Mutations in a nanobody designed against a Pseudomonas HEAT repeat protein

The starting design was a 120-residue nanobody (VHH) for which modelling found no reliable way of sitting on its target, a HEAT repeat domain-containing protein from the Pseudomonas syringae group. All structures and binding outcomes here were predicted by computer, and none was measured.

Target sequence, possibly a single domain: MSDPNGENFLLVIATDPNSSEARKIAAIKGLGELGSQEALDALLELGAQAGDDPATLAAIEAVGRASRSPEKA

Starting nanobody: QVQLQESGGGLVQAGGSLRLSCAASGSNLFIRSSDWDRQAPGKQRELVATISGFGSTNYADSVKGRFTISRDNAKNTVYLQMNSLKPEDTAVYYCNALIALLYGDSQNYWGQGTQVTVSS

Residues are numbered sequentially along each chain, without an antibody numbering scheme. Mutations always belong to the binder, and each mutant was compared with the parent sequence, the best design up to that point.

Mutant 1. F54W in CDR2 was combined with G104K and D105R in CDR3, none of which had assignable contacts in the starting design. The mutant's predicted binding underperformed the parent sequence. A larger ring and added positive charge still gave no settled pose, so contacts could not explain the decline.

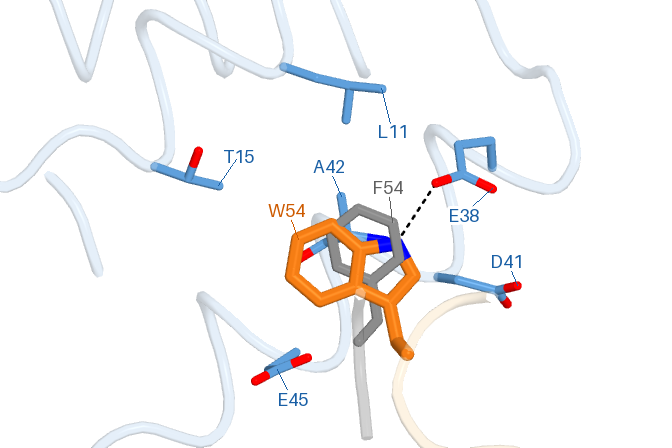
F54W near target L11, T15, E38, D41, A42 and E45, with the old side chain gray, the new one orange and target residues blue, as in all close-ups. Here and below, any dashes link polar atoms that lie close in one sampled model; the description keeps to bonds found in a majority of the models.

Mutant 2. S56T in CDR2 and D105G in CDR3 likewise altered residues with no defined partners. With these mutations, the binder was expected to bind much as before, and they were not kept. The G105 backbone hydrogen-bonded to target N8, while T56 found no lasting contact.

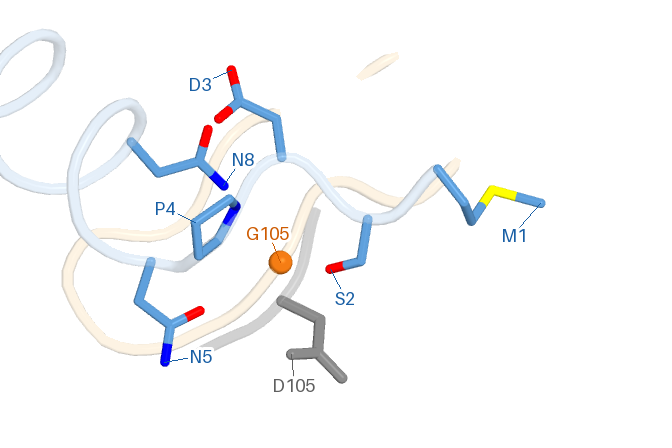
D105G with target S2, D3, P4, N5 and N8.

Mutant 3. L102I and G104S changed two CDR3 residues whose placement was still uncertain. The predicted effect was stronger binding, and this mutant became the parent sequence. A defined pose emerged, with I102 resting on F9, V12 and I13 of the target's first helix. S104 lay against target S2 and made a backbone hydrogen bond to target N8. Branched isoleucine may have suited the nonpolar patch, and serine may have steadied the loop, but their contributions were not separated.

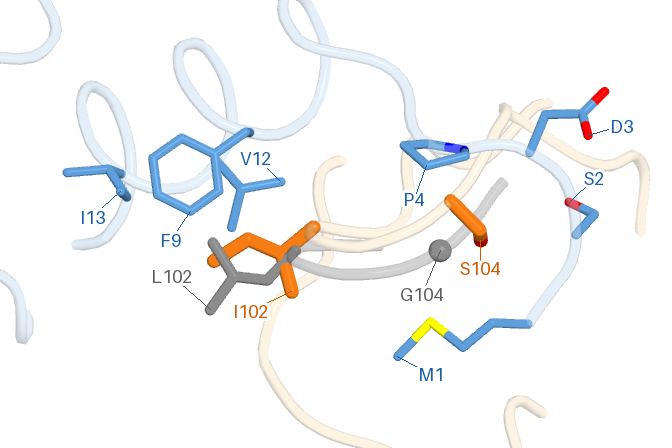
L102I and G104S with target S2, D3, P4, F9, V12 and I13.

Mutant 4. I102P, S104D and D105G were introduced into CDR3. I102 had covered target F9, V12 and I13, S104 had met target S2 and N8, and D105 had hydrogen-bonded to target N5 and, backbone to backbone, to D3. The mutations rendered the binder less potent at binding in the prediction, and they were discarded. The pose became uncertain. Proline may have distorted the loop, or the new aspartate may have been repelled by the acidic target.

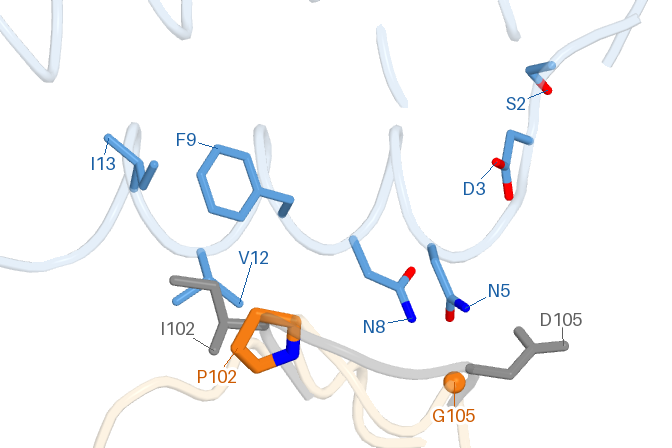
I102P and D105G with target S2, D3, N5, N8, F9, V12 and I13.

Mutant 5. F30Y in CDR1 was combined with F54E and I102V. F30 had leaned on target V12 and T15, F54 on D41, A42 and E45 of a second target helix, and I102 on the nonpolar patch. The model suggested that the set greatly hindered recognition of the target, and the parent sequence stood. No dependable pose remained. Glutamate beside target D41 and E45 would invite repulsion, and valine offers less surface than isoleucine, so either could have contributed.

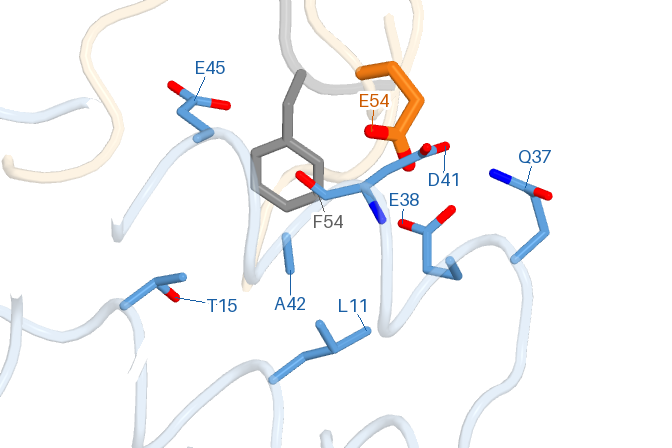
F54E, with the mutant overlaid on the parent's pose, near target L11, T15, Q37, E38, D41, A42 and E45.

Mutant 6. L101T and S106N replaced a CDR3 leucine that grazed target N8 and V12 and a serine that hydrogen-bonded to target N8. The pair was evaluated for its effect on binding, and the computed call was unfavorable, so it was dropped. The binder again lacked a defined position. Asparagine may not have reproduced the serine's short-reaching hydrogen bond, though threonine could also have altered the loop.

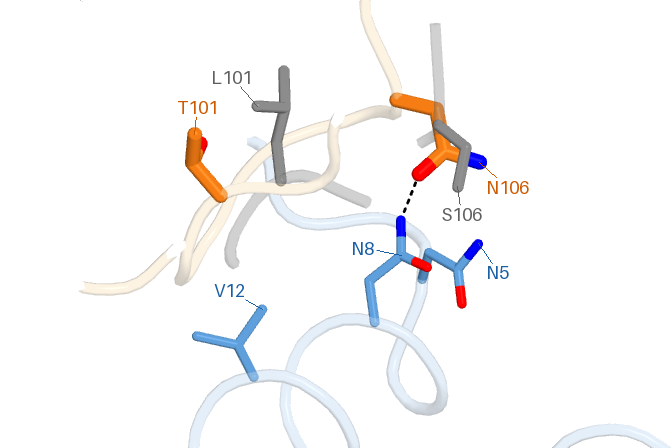
S106N and L101T with target N5, N8 and V12.

Mutant 7. F30Y and F54P changed the rings lying on target V12 and T15 and on target D41, A42 and E45, respectively. The mutant's predicted binding outperformed the parent sequence, which it replaced. Y30 extended its packing to target L11, and P54 sat on target D41 and L44. Framework R71 gained a salt bridge with target E45, while I102 let go of target I13. A small shift in pose may have produced the gain, which could not be assigned to either mutation. Tyrosine at 30 now seemed an unlikely sole cause of mutant 5's decline.

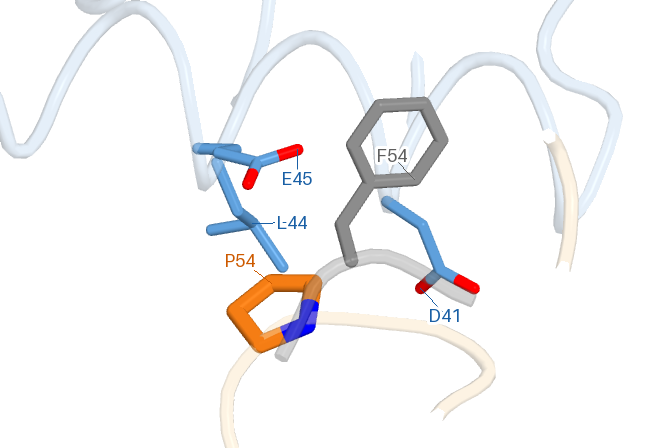
F54P, with the two binders superimposed, beside target D41, L44 and E45.

Mutant 8. R32K in CDR1 was combined with P54F and with Q107R in CDR3. R32 had formed salt bridges with target E7 and E38 and a hydrogen bond to N8, P54 had touched target D41 and L44, and Q107 had no consistent partner. With these mutations, the binder was expected to bind more avidly, and all three were carried forward. The restored F54 spread across target D41, L44, E45 and A48, and R107 hydrogen-bonded to target S2. K32 only packed against target E38, and Y30 lost target V12. Broader coverage of the second helix and the new hydrogen bond plausibly outweighed the lost salt bridges.

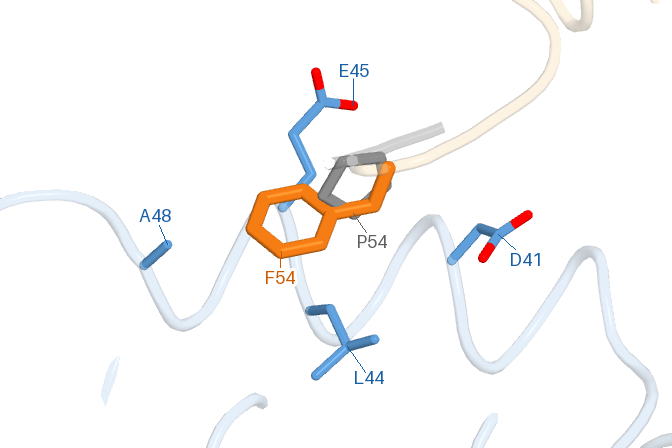
P54F with target D41, L44, E45 and A48.

Mutant 9. L29I in CDR1 and S52K in CDR2 were combined with D105G. L29 had brushed target V12, S52 had brushed target D41, and D105 had bonded to target D3 and N5. The modelled effect was neither stronger nor weaker binding, so the parent sequence was retained. I29 and K52 stayed as marginal as their predecessors, and G105 only skimmed target N5 and N8. The aspartate's hydrogen bonds therefore appeared dispensable.

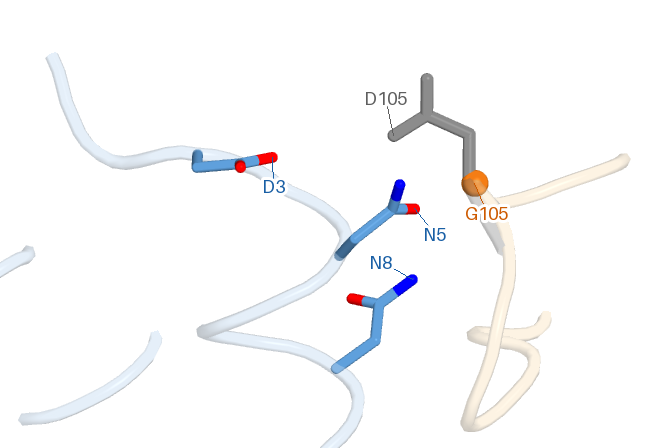
D105G with target D3, N5 and N8.

Mutant 10. S52K and D105G were tested with L29 left in place, again removing the serine near target D41 and the aspartate bonded to target D3 and N5. They rendered the binder neither more nor less potent in the prediction and were not adopted. K52 formed no salt bridge, G105 lightly touched target N8, and I102 regained target I13. Comparison with mutant 9 implied that L29I made little difference.

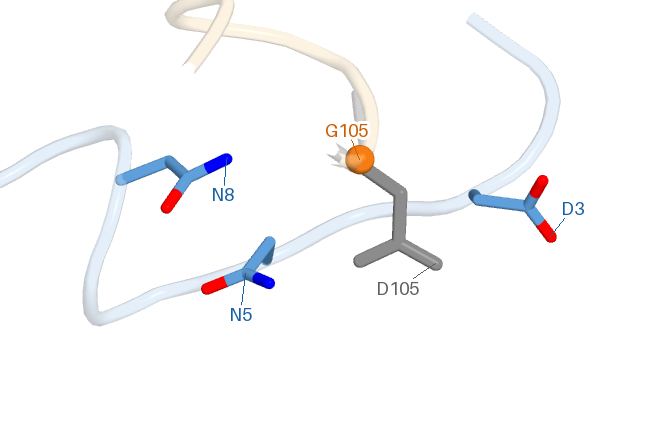
D105G beside target D3, N5 and N8.

Mutant 11. F54V and I102V shortened the side chains covering target D41, L44, E45 and A48 and target F9 and V12, respectively. The model suggested that the pair severely hindered recognition, and it was rejected. The pose could no longer be established, perhaps because packing on both helices was reduced at once. Since proline had been accommodated at 54 and I102V also featured in mutant 5, the loss at 102 was a reasonable suspect, though it was never tested alone.

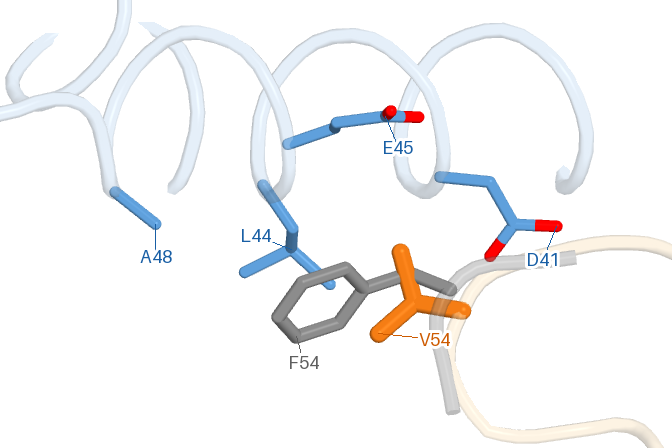
F54V with target D41, L44, E45 and A48.

Mutant 12. S56R and D105G replaced a serine with no regular target contact and the aspartate bonded to target D3 and N5. The computed call on binding was neutral, leaving the parent sequence unchanged. R56 formed a salt bridge with target D41, and G105 grazed target N5 and N8. An exposed ion pair competes with water, which may explain why this one brought no net benefit.

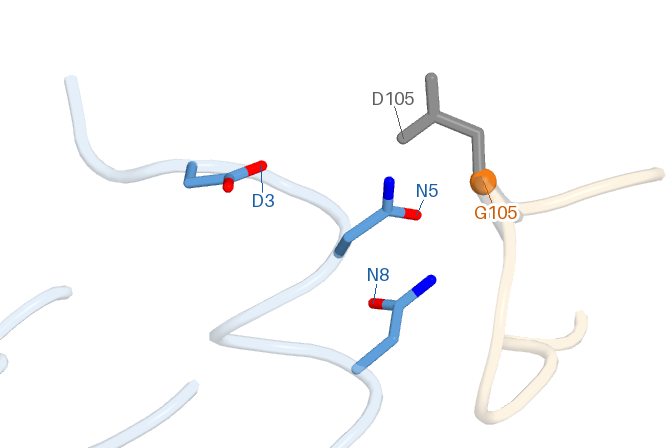
D105G near target D3, N5 and N8.

Mutant 13. S52H and G53H enlarged two CDR2 residues that had only just reached target D41. The mutant's predicted binding fell far short of the parent sequence, which was kept. H52 found no stable partner, while H53 packed against and hydrogen-bonded to target E38. F54, however, lost target E45 and A48. As lysine had been tolerated at 52, replacing G53 seemed the likelier cause, perhaps by levering F54 out of position.

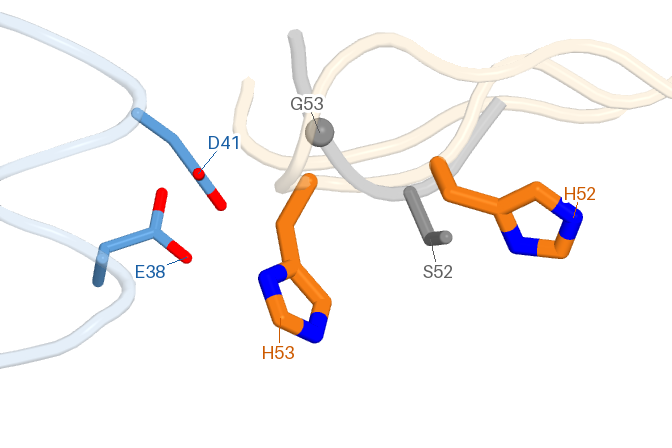
G53H and S52H with target E38 and D41.

Mutant 14. Y103L and D105Q changed the CDR3 ring resting on target F9 and the aspartate bonded to target D3 and N5. With these mutations, the binder was expected to bind far less avidly, and they were set aside. L103 made only glancing contact with target N5 and F9, as did Q105 with target N5 and N8. Because glycine had also given up the bonds at 105 without evident cost, the lost aromatic packing was a plausible cause, although glutamine's bulk could have contributed.

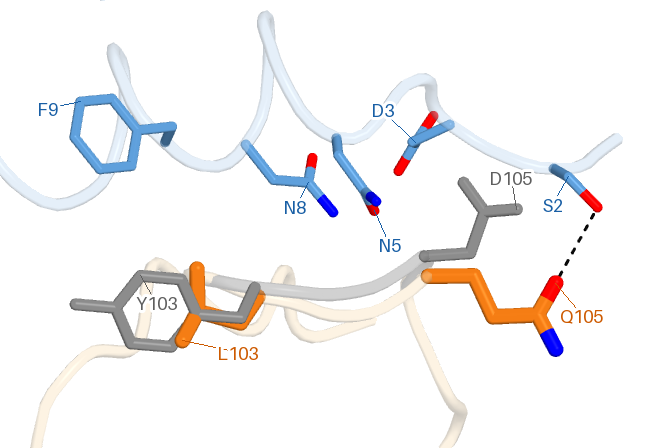
D105Q and Y103L with target S2, D3, N5, N8 and F9.

Mutant 15. F54W and I102L altered the residues lying on target D41, L44, E45 and A48 and on target F9 and V12, respectively. The predicted effect was weaker binding, so the parent sequence remained. W54 kept the same partners, L102 added target I13, and Y30 recovered target V12. These contacts did not account for the decline, although its direction agreed with mutants 1 and 3, where tryptophan at 54 and leucine at 102 belonged to the less favored design.

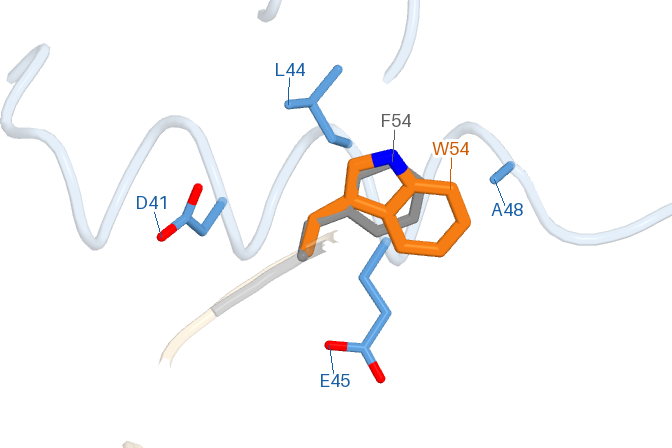
F54W with target D41, L44, E45 and A48.

Mutant 16. Y30M and S106P removed the ring on target L11 and T15 and the hydrogen bond from serine to target N8. They rendered the binder much less potent in the prediction and were not retained. No clear pose was found. Flexible methionine may have substituted poorly for a flat ring, and proline, lacking both a hydroxyl and a backbone NH, could have disrupted CDR3.

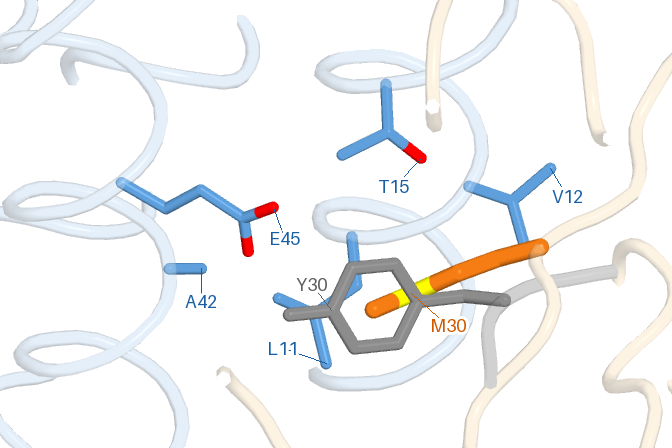
Y30M with target L11, V12, T15, A42 and E45.

Mutant 17. G53F and D105K replaced the glycine skirting target D41 and the aspartate bonded to target D3 and N5. The model suggested that they strongly hindered recognition, and the parent sequence stood. F53 packed on target E38, D41 and A42, while K105 lay against target D3, keeping the backbone bond but not the bond to N5. Binder Y30, K32 and I102 gained polar contacts with target E45, E38 and F9, respectively, yet F54 lost target A48. As in mutant 13, bulk at 53 may have displaced F54, a cost that the added contacts apparently did not offset.

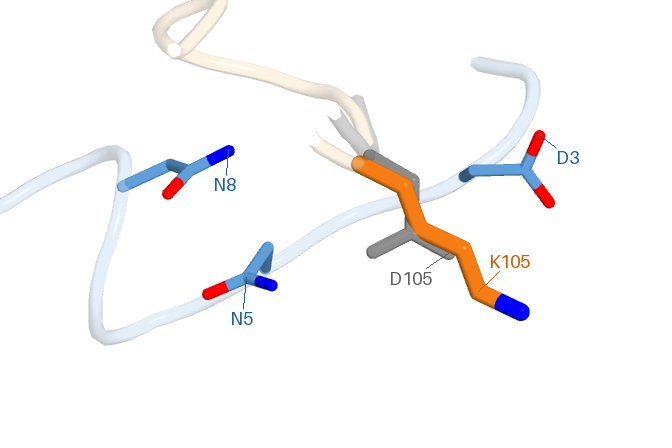
D105K with target D3, N5 and N8.

Mutant 18. Y30N and D105Y exchanged the tyrosine on target L11 and T15 and the aspartate bonded to target D3 and N5. The computed call on binding was strongly unfavorable, and the mutations were discarded. The binder had no trustworthy pose. Small, polar asparagine probably could not cover the surface that tyrosine had, and a ring at 105 may have crowded the target's N-terminal loop.

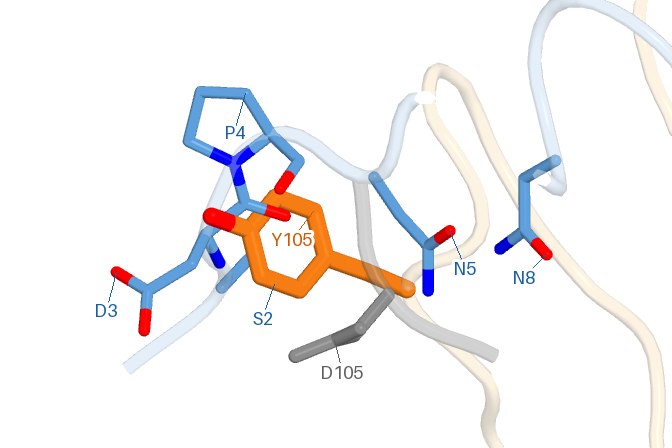
D105Y, with the mutant overlaid on the parent's pose, near target S2, D3, P4, N5 and N8.

The best design overall was mutant 8, which carried F30Y, R32K, L102I, G104S and Q107R relative to the start. Its predicted binding was far better than that of the starting design, and its interface was modelled with moderate confidence.

Final sequence: QVQLQESGGGLVQAGGSLRLSCAASGSNLYIKSSDWDRQAPGKQRELVATISGFGSTNYADSVKGRFTISRDNAKNTVYLQMNSLKPEDTAVYYCNALIALIYSDSRNYWGQGTQVTVSS

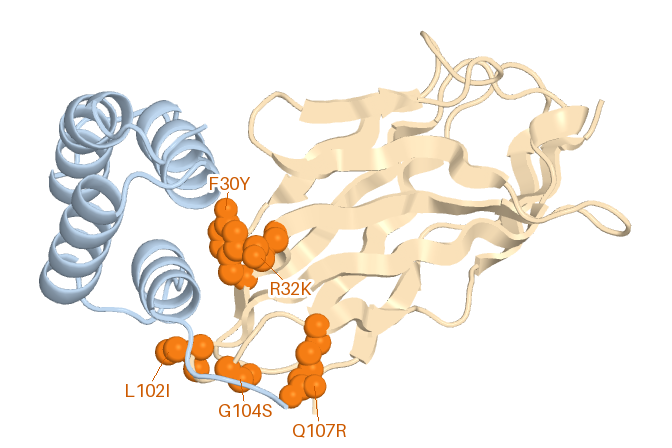
The whole final complex, with the target pale blue, the binder pale orange and side chains that differ from the start as orange spheres.

Overall, the predictions favored close packing on two target helices, although mutations were always tested in combination. On the first helix, they favored isoleucine at binder position 102 against F9 and V12, an aromatic ring at 103 on F9, and tyrosine at 30 over L11 and T15. On the second, they favored phenylalanine at 54 across D41, L44, E45 and A48, with glycine beside it at 53, K32 against target E38 and framework R71 paired with target E45. Small binder residues surrounded target N8, with A100 packing on it and S104 and S106 hydrogen-bonding to it, while D105 and R107 engaged the target's N-terminal loop. Position 105 accepted aspartate or glycine, and extra positive charge at 52 or 56 brought no evident gain.

The predictions disfavored designs with bulk at 53 or 105, nonaromatic residues at 30 or 103, valine, leucine or proline at 102, replacements for S106, or glutamate, valine or tryptophan at 54. Added contacts did not reliably improve predicted binding, least of all when F54 lost part of its seat on the target.